# Designing a minibinder against a bacterial GFA family protein

A tryptophan on one of the target's strands marks this site, and both helices of the 65-residue starting binder rest against it. The target is a bacterial GFA family protein. Every structure and every change in binding described here is computed, not measured.

Target sequence: MPTMRDSTLESKSASGHCLCGKVEFRVNFPTRWCAHCHCSMCQIAHGAAFVTWVGVPKDKFELISGEKRLSWYASSEQASRGYCNRCGTTLFFRSSRWGDEIHVTLANFAHPIDRSPSAHVFFDSHVEWVKLGDDLVRYAEVP

Starting binder: KKYTKDELSEILLFYDLLGNHQGAAIAFFAIMNEDVSEEVNKKLDKMDKEYQEYLKNGGDILVNQ

Co-folded model of the target and the binder:
């Protein structure tokens, strides 16, 4: 790095876990992107108005523990969703469309990451009972 | 110019730092798509030029995350 960083930037990674703690992961920085997904599958799979995802290069992702507790649901021919089979927490998304990435729910990180959300995607499916307070760009579908 | 995902991710972070949501969205769009239009690529070239000037002047994108 040609520029000196202050002490708050000494963190080179962040860890996270499912609700019961049995599935634990770590992500090395830099992450690639962060965005709010309003698609109906995210709403249904997570029981939420939208899900905030972090795009992570696969070589920066590490499963620390809980391999036997991590299960994958094949939601399409191209995609699967990772969840803890003990507590039900949905944590991960993988797709051949982003074959070099794993997507991780922002809310399950126990520490701050290196970026903030940049956009809303699949906004055509947003729910009217949640009002957004940001000025981020809203894509009707994936960009 | 054809940008790598790493280059786009840096441009994205720079535009987030600026609070420039439109620029951030363009970089994000390019990360999510392998091919972008000539119009989008021209915007990326202009954005990258601004980012490189920021770096040349001692800027750092990793201080504020």
């Amino acid at each position: 790095m040609p520029t000196m960083r202050d002490s708050t930037l000494e963190s080179k990674s962040a860890s996270g876990h499912c609700l019961c703690g049995k599935v634990e992961f770590r992500v090395n920085f830099p992450t690639r992107w962060c965005a709010h997904c309003h698609c109906s599958m995210c709403q249904i799979a997570h029981g939420a108005a939208f899900v905030t995802w972090v795009g992570v290069p696969k070589d920066k992702f590490e499963l620390i523990s809980g391999e036997k507790r991590l299960s994958w649901y094949a939601s399409s021919e191209q995609a699967s969703r990772g969840y803890c089979n003990r507590c039900g927490t949905t944590l991960f998304f993988r797709s051949s469309r982003w074959g070099d990435e794993i997507h991780v729910t922002l809310a399950n990180f126990a520490h701050p990451i290196d970026r903030s959300p940049s956009a809303h995607v699949f906004f055509d499916s947003h729910v009217e009972w949640v009002k957004l307070g940001d000025d981020l760009v809203r894509y009707a579908e994936v960009p | 110019k054809k940008y790598t995902k790493d280059e786009l991710s840096e441009i994205l972070l720079f535009y987030d730092l600026l609070g420039n949501h439109q620029g951030a969205a363009i970089a994000f769009f390019a990360i999510m798509n392998e091919d972008v239009s000539e119009e989008v690529n021209k915007k990326l070239d202009k954005m990258d030029k601004e980012y490189q000037e920021y770096l040349k002047n001692g800027g750092d994108i990793l201080v504020n995350q």

The tryptophan is the target's W33. In the starting model, the binder's first helix runs past target residues R32, W33, R115 and S118. Its second helix reaches W33, the stretch from D135 to Y139, and the terminal P143. Each design below is built on the incumbent, the best sequence so far, and compared with it. Substitution positions always refer to the binder.

## K to E at position 5, H to L at 21, Q to N at 22, I to F at 31

Binder K5, in the first helix, lies against the target's like-charged R32 and pairs with its D100. In the second helix, H21 touches the target's D135 and L136, Q22 grazes V137, and I31 leans on R32.

The design scores far below the starting sequence and has no reliable pose. Placing an acid near D100 may contribute, but the four substitutions cannot be separated.

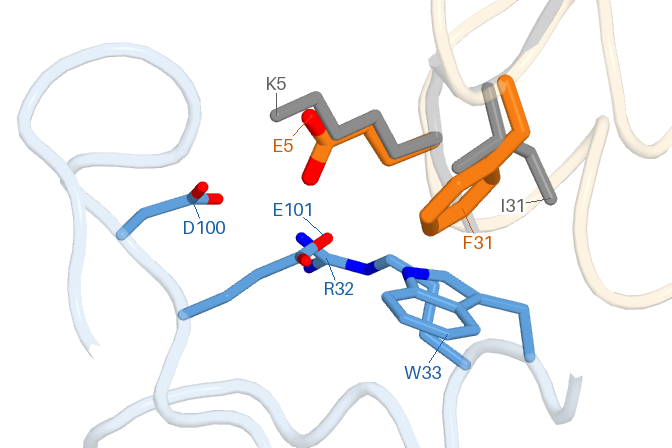
K to E at position 5 and I to F at 31, overlaid on the earlier pose near target R32, W33, D100 and E101, with old side chains gray, new ones orange and target residues blue. These views use one predicted model apiece and draw its polar contacts as dashes; some don't hold up in repeat predictions, and the text doesn't count them.

## S to G at position 9, D to E at 16, H to K at 21, F to H at 29

In the first helix, S9 hydrogen-bonds to the target's R115 and the backbone of T31 and R32, while D16 bonds to S118. In the second, H21 touches the target's D135 and L136, and F29 rests on P143.

Predicted affinity rises, and this design becomes the incumbent. The pose shifts: binder G9 bonds to target R115 through its backbone, E16 adds a salt bridge to R115 while keeping S118, K21 pairs with D135, and H29 stays on P143. Binder L13 now reaches target D114 and L62 settles on target F29 and P30, while K5 loses D100. The new charge pairs plausibly help, though all four substitutions arrive together.

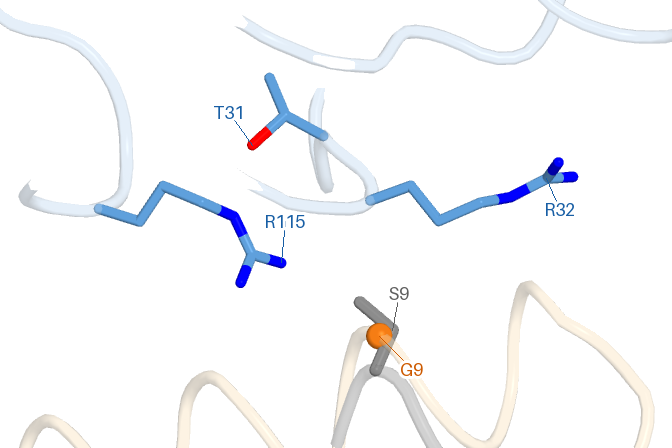
S to G at position 9, with target T31, R32 and R115.

## H to F at position 29

H29 in the second helix lies against the target's P143, and this substitution restores the starting residue.

The design underperforms in silico, so histidine stays. Phenylalanine touches P143 too, which leaves the difference unexplained by contacts. A polar ring may be better suited to the target's chain end.

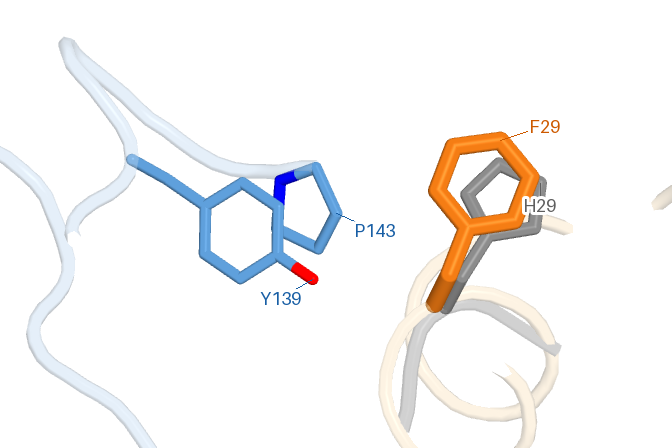
H to F at position 29, with target Y139 and P143.

## E to Y at position 10

E10, in the first helix, sits against the target's P30.

With tyrosine, the design is predicted to bind far worse. The ring still meets P30, but binder L13 loses target D114, and binder L62 loses both target F29 and D114. The added bulk may disturb the fit of this whole edge.

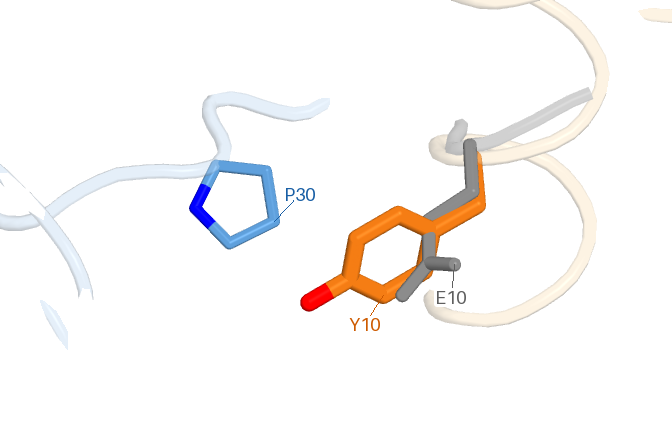
E to Y at position 10, with target P30.

## G to D at position 9, F to G at 28, M to L at 32, N to S at 33

Binder G9 bonds to the target's R115. In the second helix, F28 nestles among target W33, A119, V121, Y139 and P143, and M32 touches W33, W98 and P143. Binder N33, in the following loop, bonds to the P143 backbone.

Predicted affinity falls sharply, and the model finds no dependable placement. Stripping the ring from a hydrophobic pocket is a likely cause, although it is not tested alone.

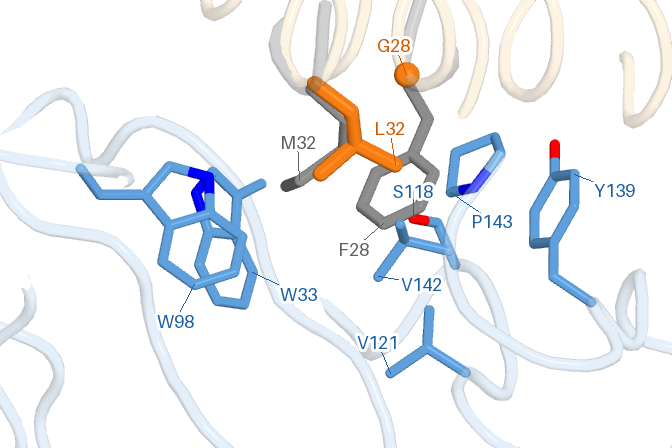
M to L at position 32 and F to G at 28, overlaid on the earlier pose near target W33, W98, V121, Y139 and P143.

## L to R at position 17

L17, in the first helix, makes no lasting contact with the target.

The design outperforms the incumbent in silico and replaces it. R17 hydrogen-bonds to the backbone of the target's D114. Arginine's length and hydrogen-bond donors probably let an idle position reach this loop, in a way leucine cannot.

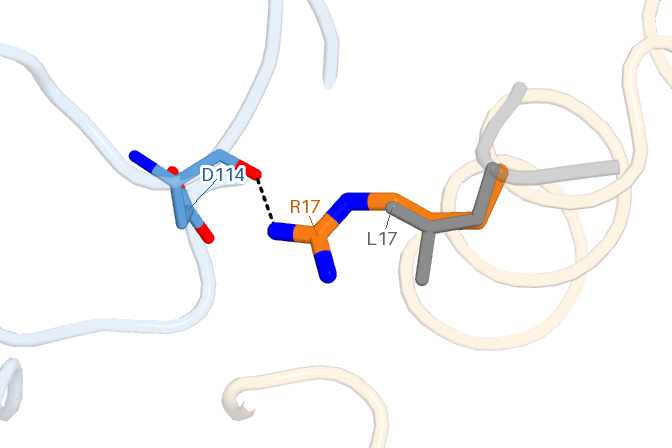
L to R at position 17, with target D114.

## L to V at position 12, F to L at 28, H to F at 29, L to I at 62

Binder L12 rests on target W33, and F28 fills the pocket beside it. H29 touches P143 and, in the incumbent, also bonds to its backbone. Binder L62, in the tail loop, covers target F29, P30 and D114.

This combination scores far below the incumbent, with its pose uncertain. Smaller side chains around W33 may leave gaps, and phenylalanine at 29 has already lowered the prediction on its own.

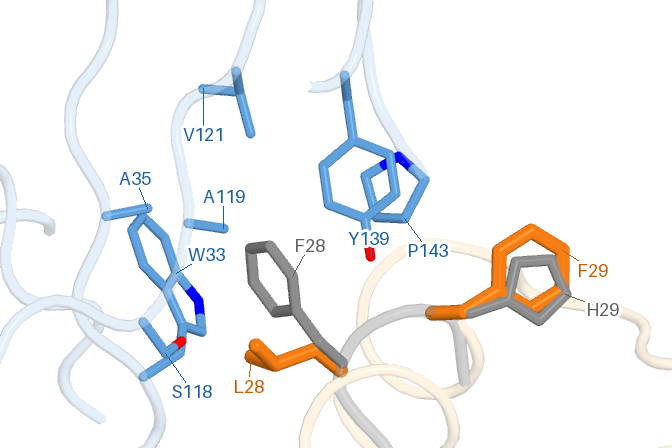
F to L at position 28 and H to F at 29, overlaid on the earlier pose near target W33, A119, V121, Y139 and P143.

## K to Q at position 5, D to F at 6, L to Y at 12, K to H at 21

Binder K5 lies along target R32, and D6 forms a salt bridge with it. L12 touches target W33, and K21 pairs with D135.

The design is predicted to bind much worse, and no trustworthy complex emerges. It gives up charge pairs on both helices and may crowd W33, any of which could matter.

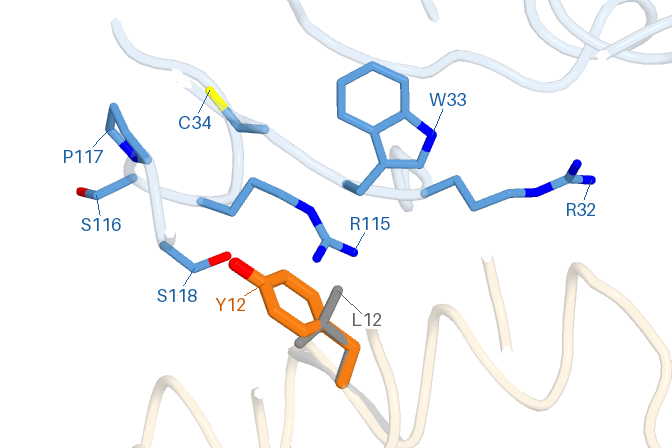
L to Y at position 12, overlaid on the earlier pose near target R32, W33, R115 and S118.

## K to E at position 5, E to V at 10, L to V at 13, H to I at 29

Along the first helix, K5 touches target R32, E10 brushes P30, and L13 lies on D114 and R115. Binder H29 holds the target's P143.

Predicted affinity drops steeply, leaving the pose unresolved. Valine favors helices less than the residues it replaces, and isoleucine cannot supply histidine's hydrogen bond, but individual effects are unknown.

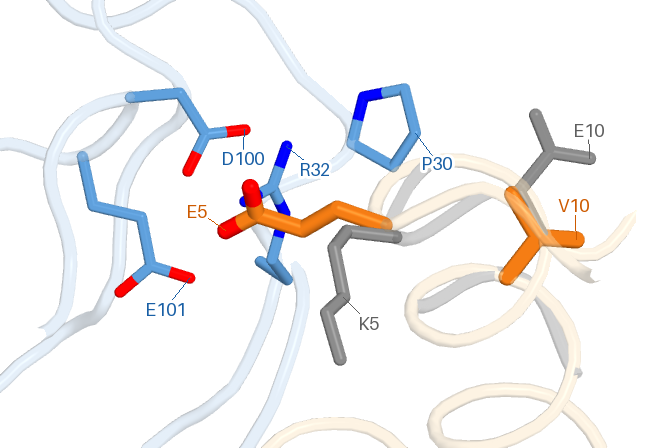
K to E at position 5 and E to V at 10, overlaid on the earlier pose near target P30, R32, D100 and E101.

## M to N at position 32, N to P at 33, E to L at 34, D to L at 60

Binder M32 touches target W33, W98 and P143, and binder N33 bonds to the P143 backbone. The loop residues E34 and D60 have no regular target partner.

The design underperforms badly in silico and lacks a convincing pose. Asparagine is probably too short and polar for the tryptophans, and proline cannot donate a hydrogen bond, though neither change is isolated.

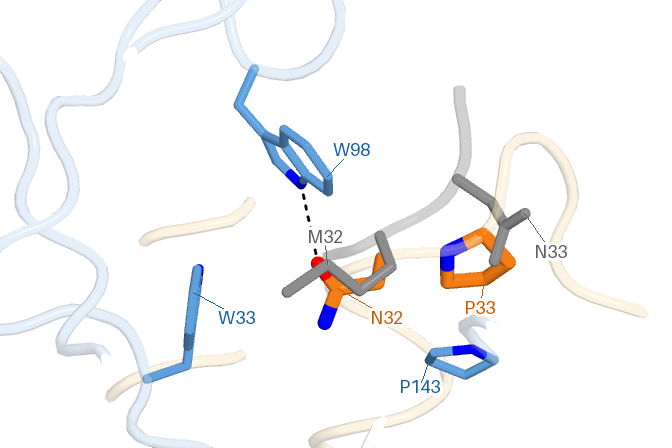
M to N at position 32 and N to P at 33, with target W33, W98 and P143.

## K to R at position 21

K21, in the second helix, forms a salt bridge with the target's D135.

Arginine scores below lysine. It keeps the bridge, lies against D135 and adds a hydrogen bond to its backbone. These extra contacts do not account for the decline, and they show that touching more need not improve a prediction.

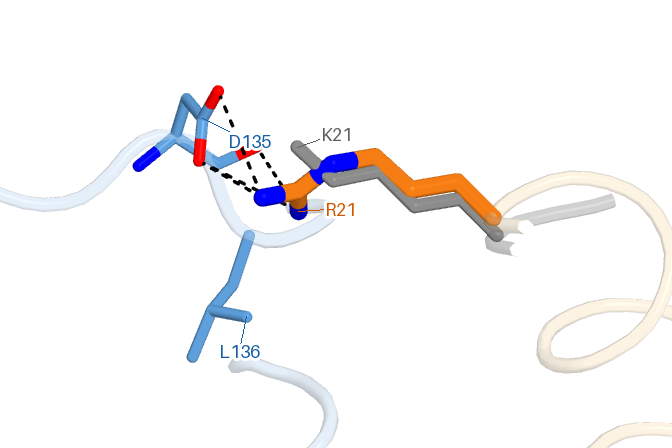
K to R at position 21, with target D135 and L136.

## E to I at position 10, L to V at 13, M to E at 32, L to M at 62

Binder E10 skims target P30, L13 touches D114 and R115, M32 meets the tryptophans and P143, and L62 covers target F29, P30 and D114.

Predicted binding is far worse, with no settled pose. A charge in the nonpolar spot at 32 is one plausible cause among the four substitutions.

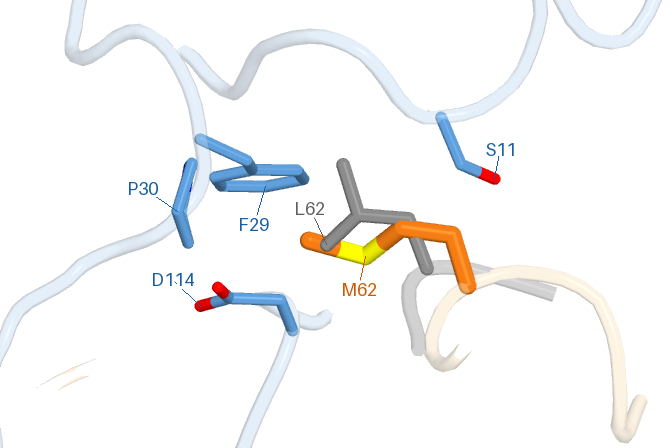
L to M at position 62, overlaid on the earlier pose near target S11, F29, P30 and D114.

## E to D at position 10

Binder E10 makes only light contact with the target's P30.

Predicted affinity falls. Aspartate touches P30 just as lightly, so the contacts offer no explanation. Its weaker helix preference may be responsible. Glutamate thus does better here than both a shorter acid and a bulky aromatic residue.

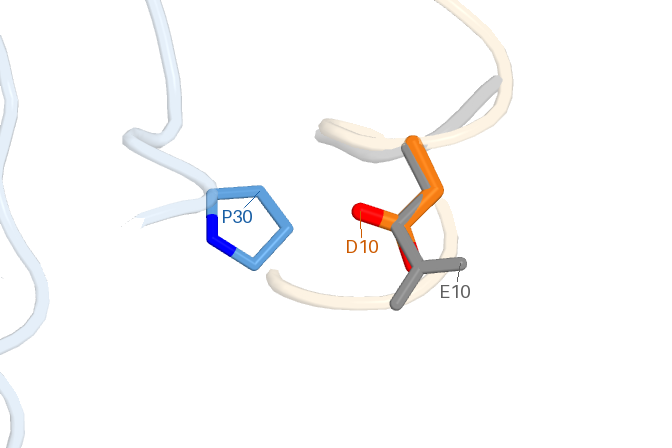
E to D at position 10, with target P30.

## L to Y at position 13, F to W at 28, I to W at 31, M to E at 32

Binder L13 lies on target D114 and R115. In the second helix, F28 occupies the pocket by target W33, I31 leans on R32, and M32 touches W33, W98 and P143.

The design scores far below the incumbent and cannot be placed with confidence. The larger rings may overfill the interface, but the acid at 32 could also be to blame.

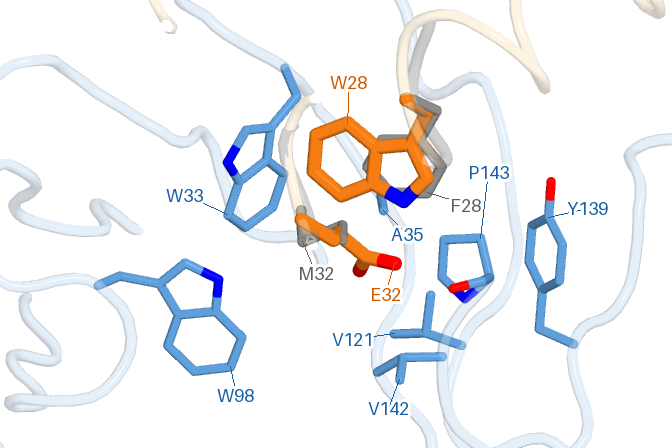
F to W at position 28 and M to E at 32, overlaid on the earlier pose near target W33, W98, V121, Y139 and P143.

## I to E at position 31

I31, in the second helix, rests against the target's R32.

This single substitution is predicted to bind far worse, and the pose becomes unreliable. An acid might seem a natural partner for arginine, but the position appears to need a hydrophobic side chain, perhaps to cover the nonpolar stem of R32. The target's nearby E101 could also repel glutamate.

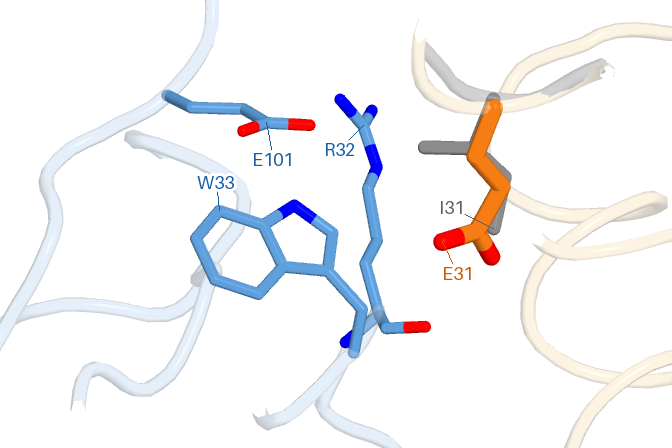
I to E at position 31, overlaid on the earlier pose near target R32, W33 and E101.

## L to N at position 62

Binder L62, in the tail loop, covers the target's F29, P30 and D114.

The design underperforms in silico. Asparagine keeps no stable target contact, although binder K21 lies closer against target D135 and F28 picks up A35. The largely nonpolar patch probably favors leucine as its cover.

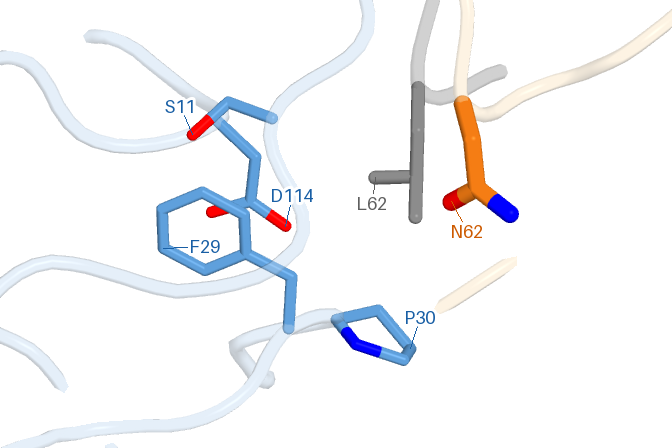
L to N at position 62, with target S11, F29, P30 and D114.

## A to P at position 25

A25, in the second helix, just reaches the target's Y139.

Proline scores below alanine. It grazes target V137 and Y139, while binder F28 gains target A35, and binder D60 and L62 meet target K12. Proline lacks a backbone NH and may strain the helix enough to outweigh these additions.

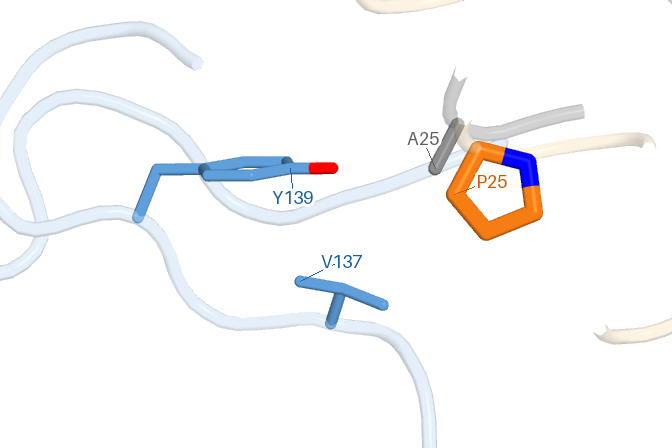
A to P at position 25, with target V137 and Y139.

## The final design and what the target favors

The best design overall carries S to G at position 9, D to E at 16, L to R at 17, H to K at 21 and F to H at 29. It is predicted to bind far better than the start, with a confidently modelled interface.

Final binder: KKYTKDELGEILLFYERLGNKQGAAIAFHAIMNEDVSEEVNKKLDKMDKEYQEYLKNGGDILVNQ

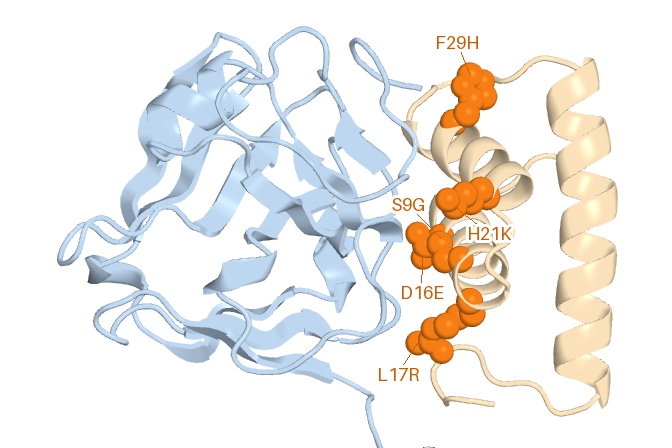
The final complex, with the target pale blue, the binder pale orange and side chains that differ from the start as orange spheres.

The predictions favor a hydrophobic center, with binder L12, F28 and M32 around target W33 and binder I31 against R32. Binder L13 lies on target D114 and R115, and L62 covers target F29 and P30. Single substitutions support hydrophobic residues at 31 and 62, whereas the evidence for 12, 13, 28 and 32 comes from contacts and combined changes.

Around that center, the models favor matched polar partners: binder D6 for target R32, G9 and E16 for R115, R17 for the D114 backbone, K21 for D135, and H29 and N33 for P143. Of these, only positions 17, 21 and 29 are compared individually.

The predictions argue against an acid at binder position 31, tyrosine or aspartate at 10, arginine at 21, proline at 25, phenylalanine at 29 and asparagine at 62. They also disfavor every tested combination that alters the hydrophobic center.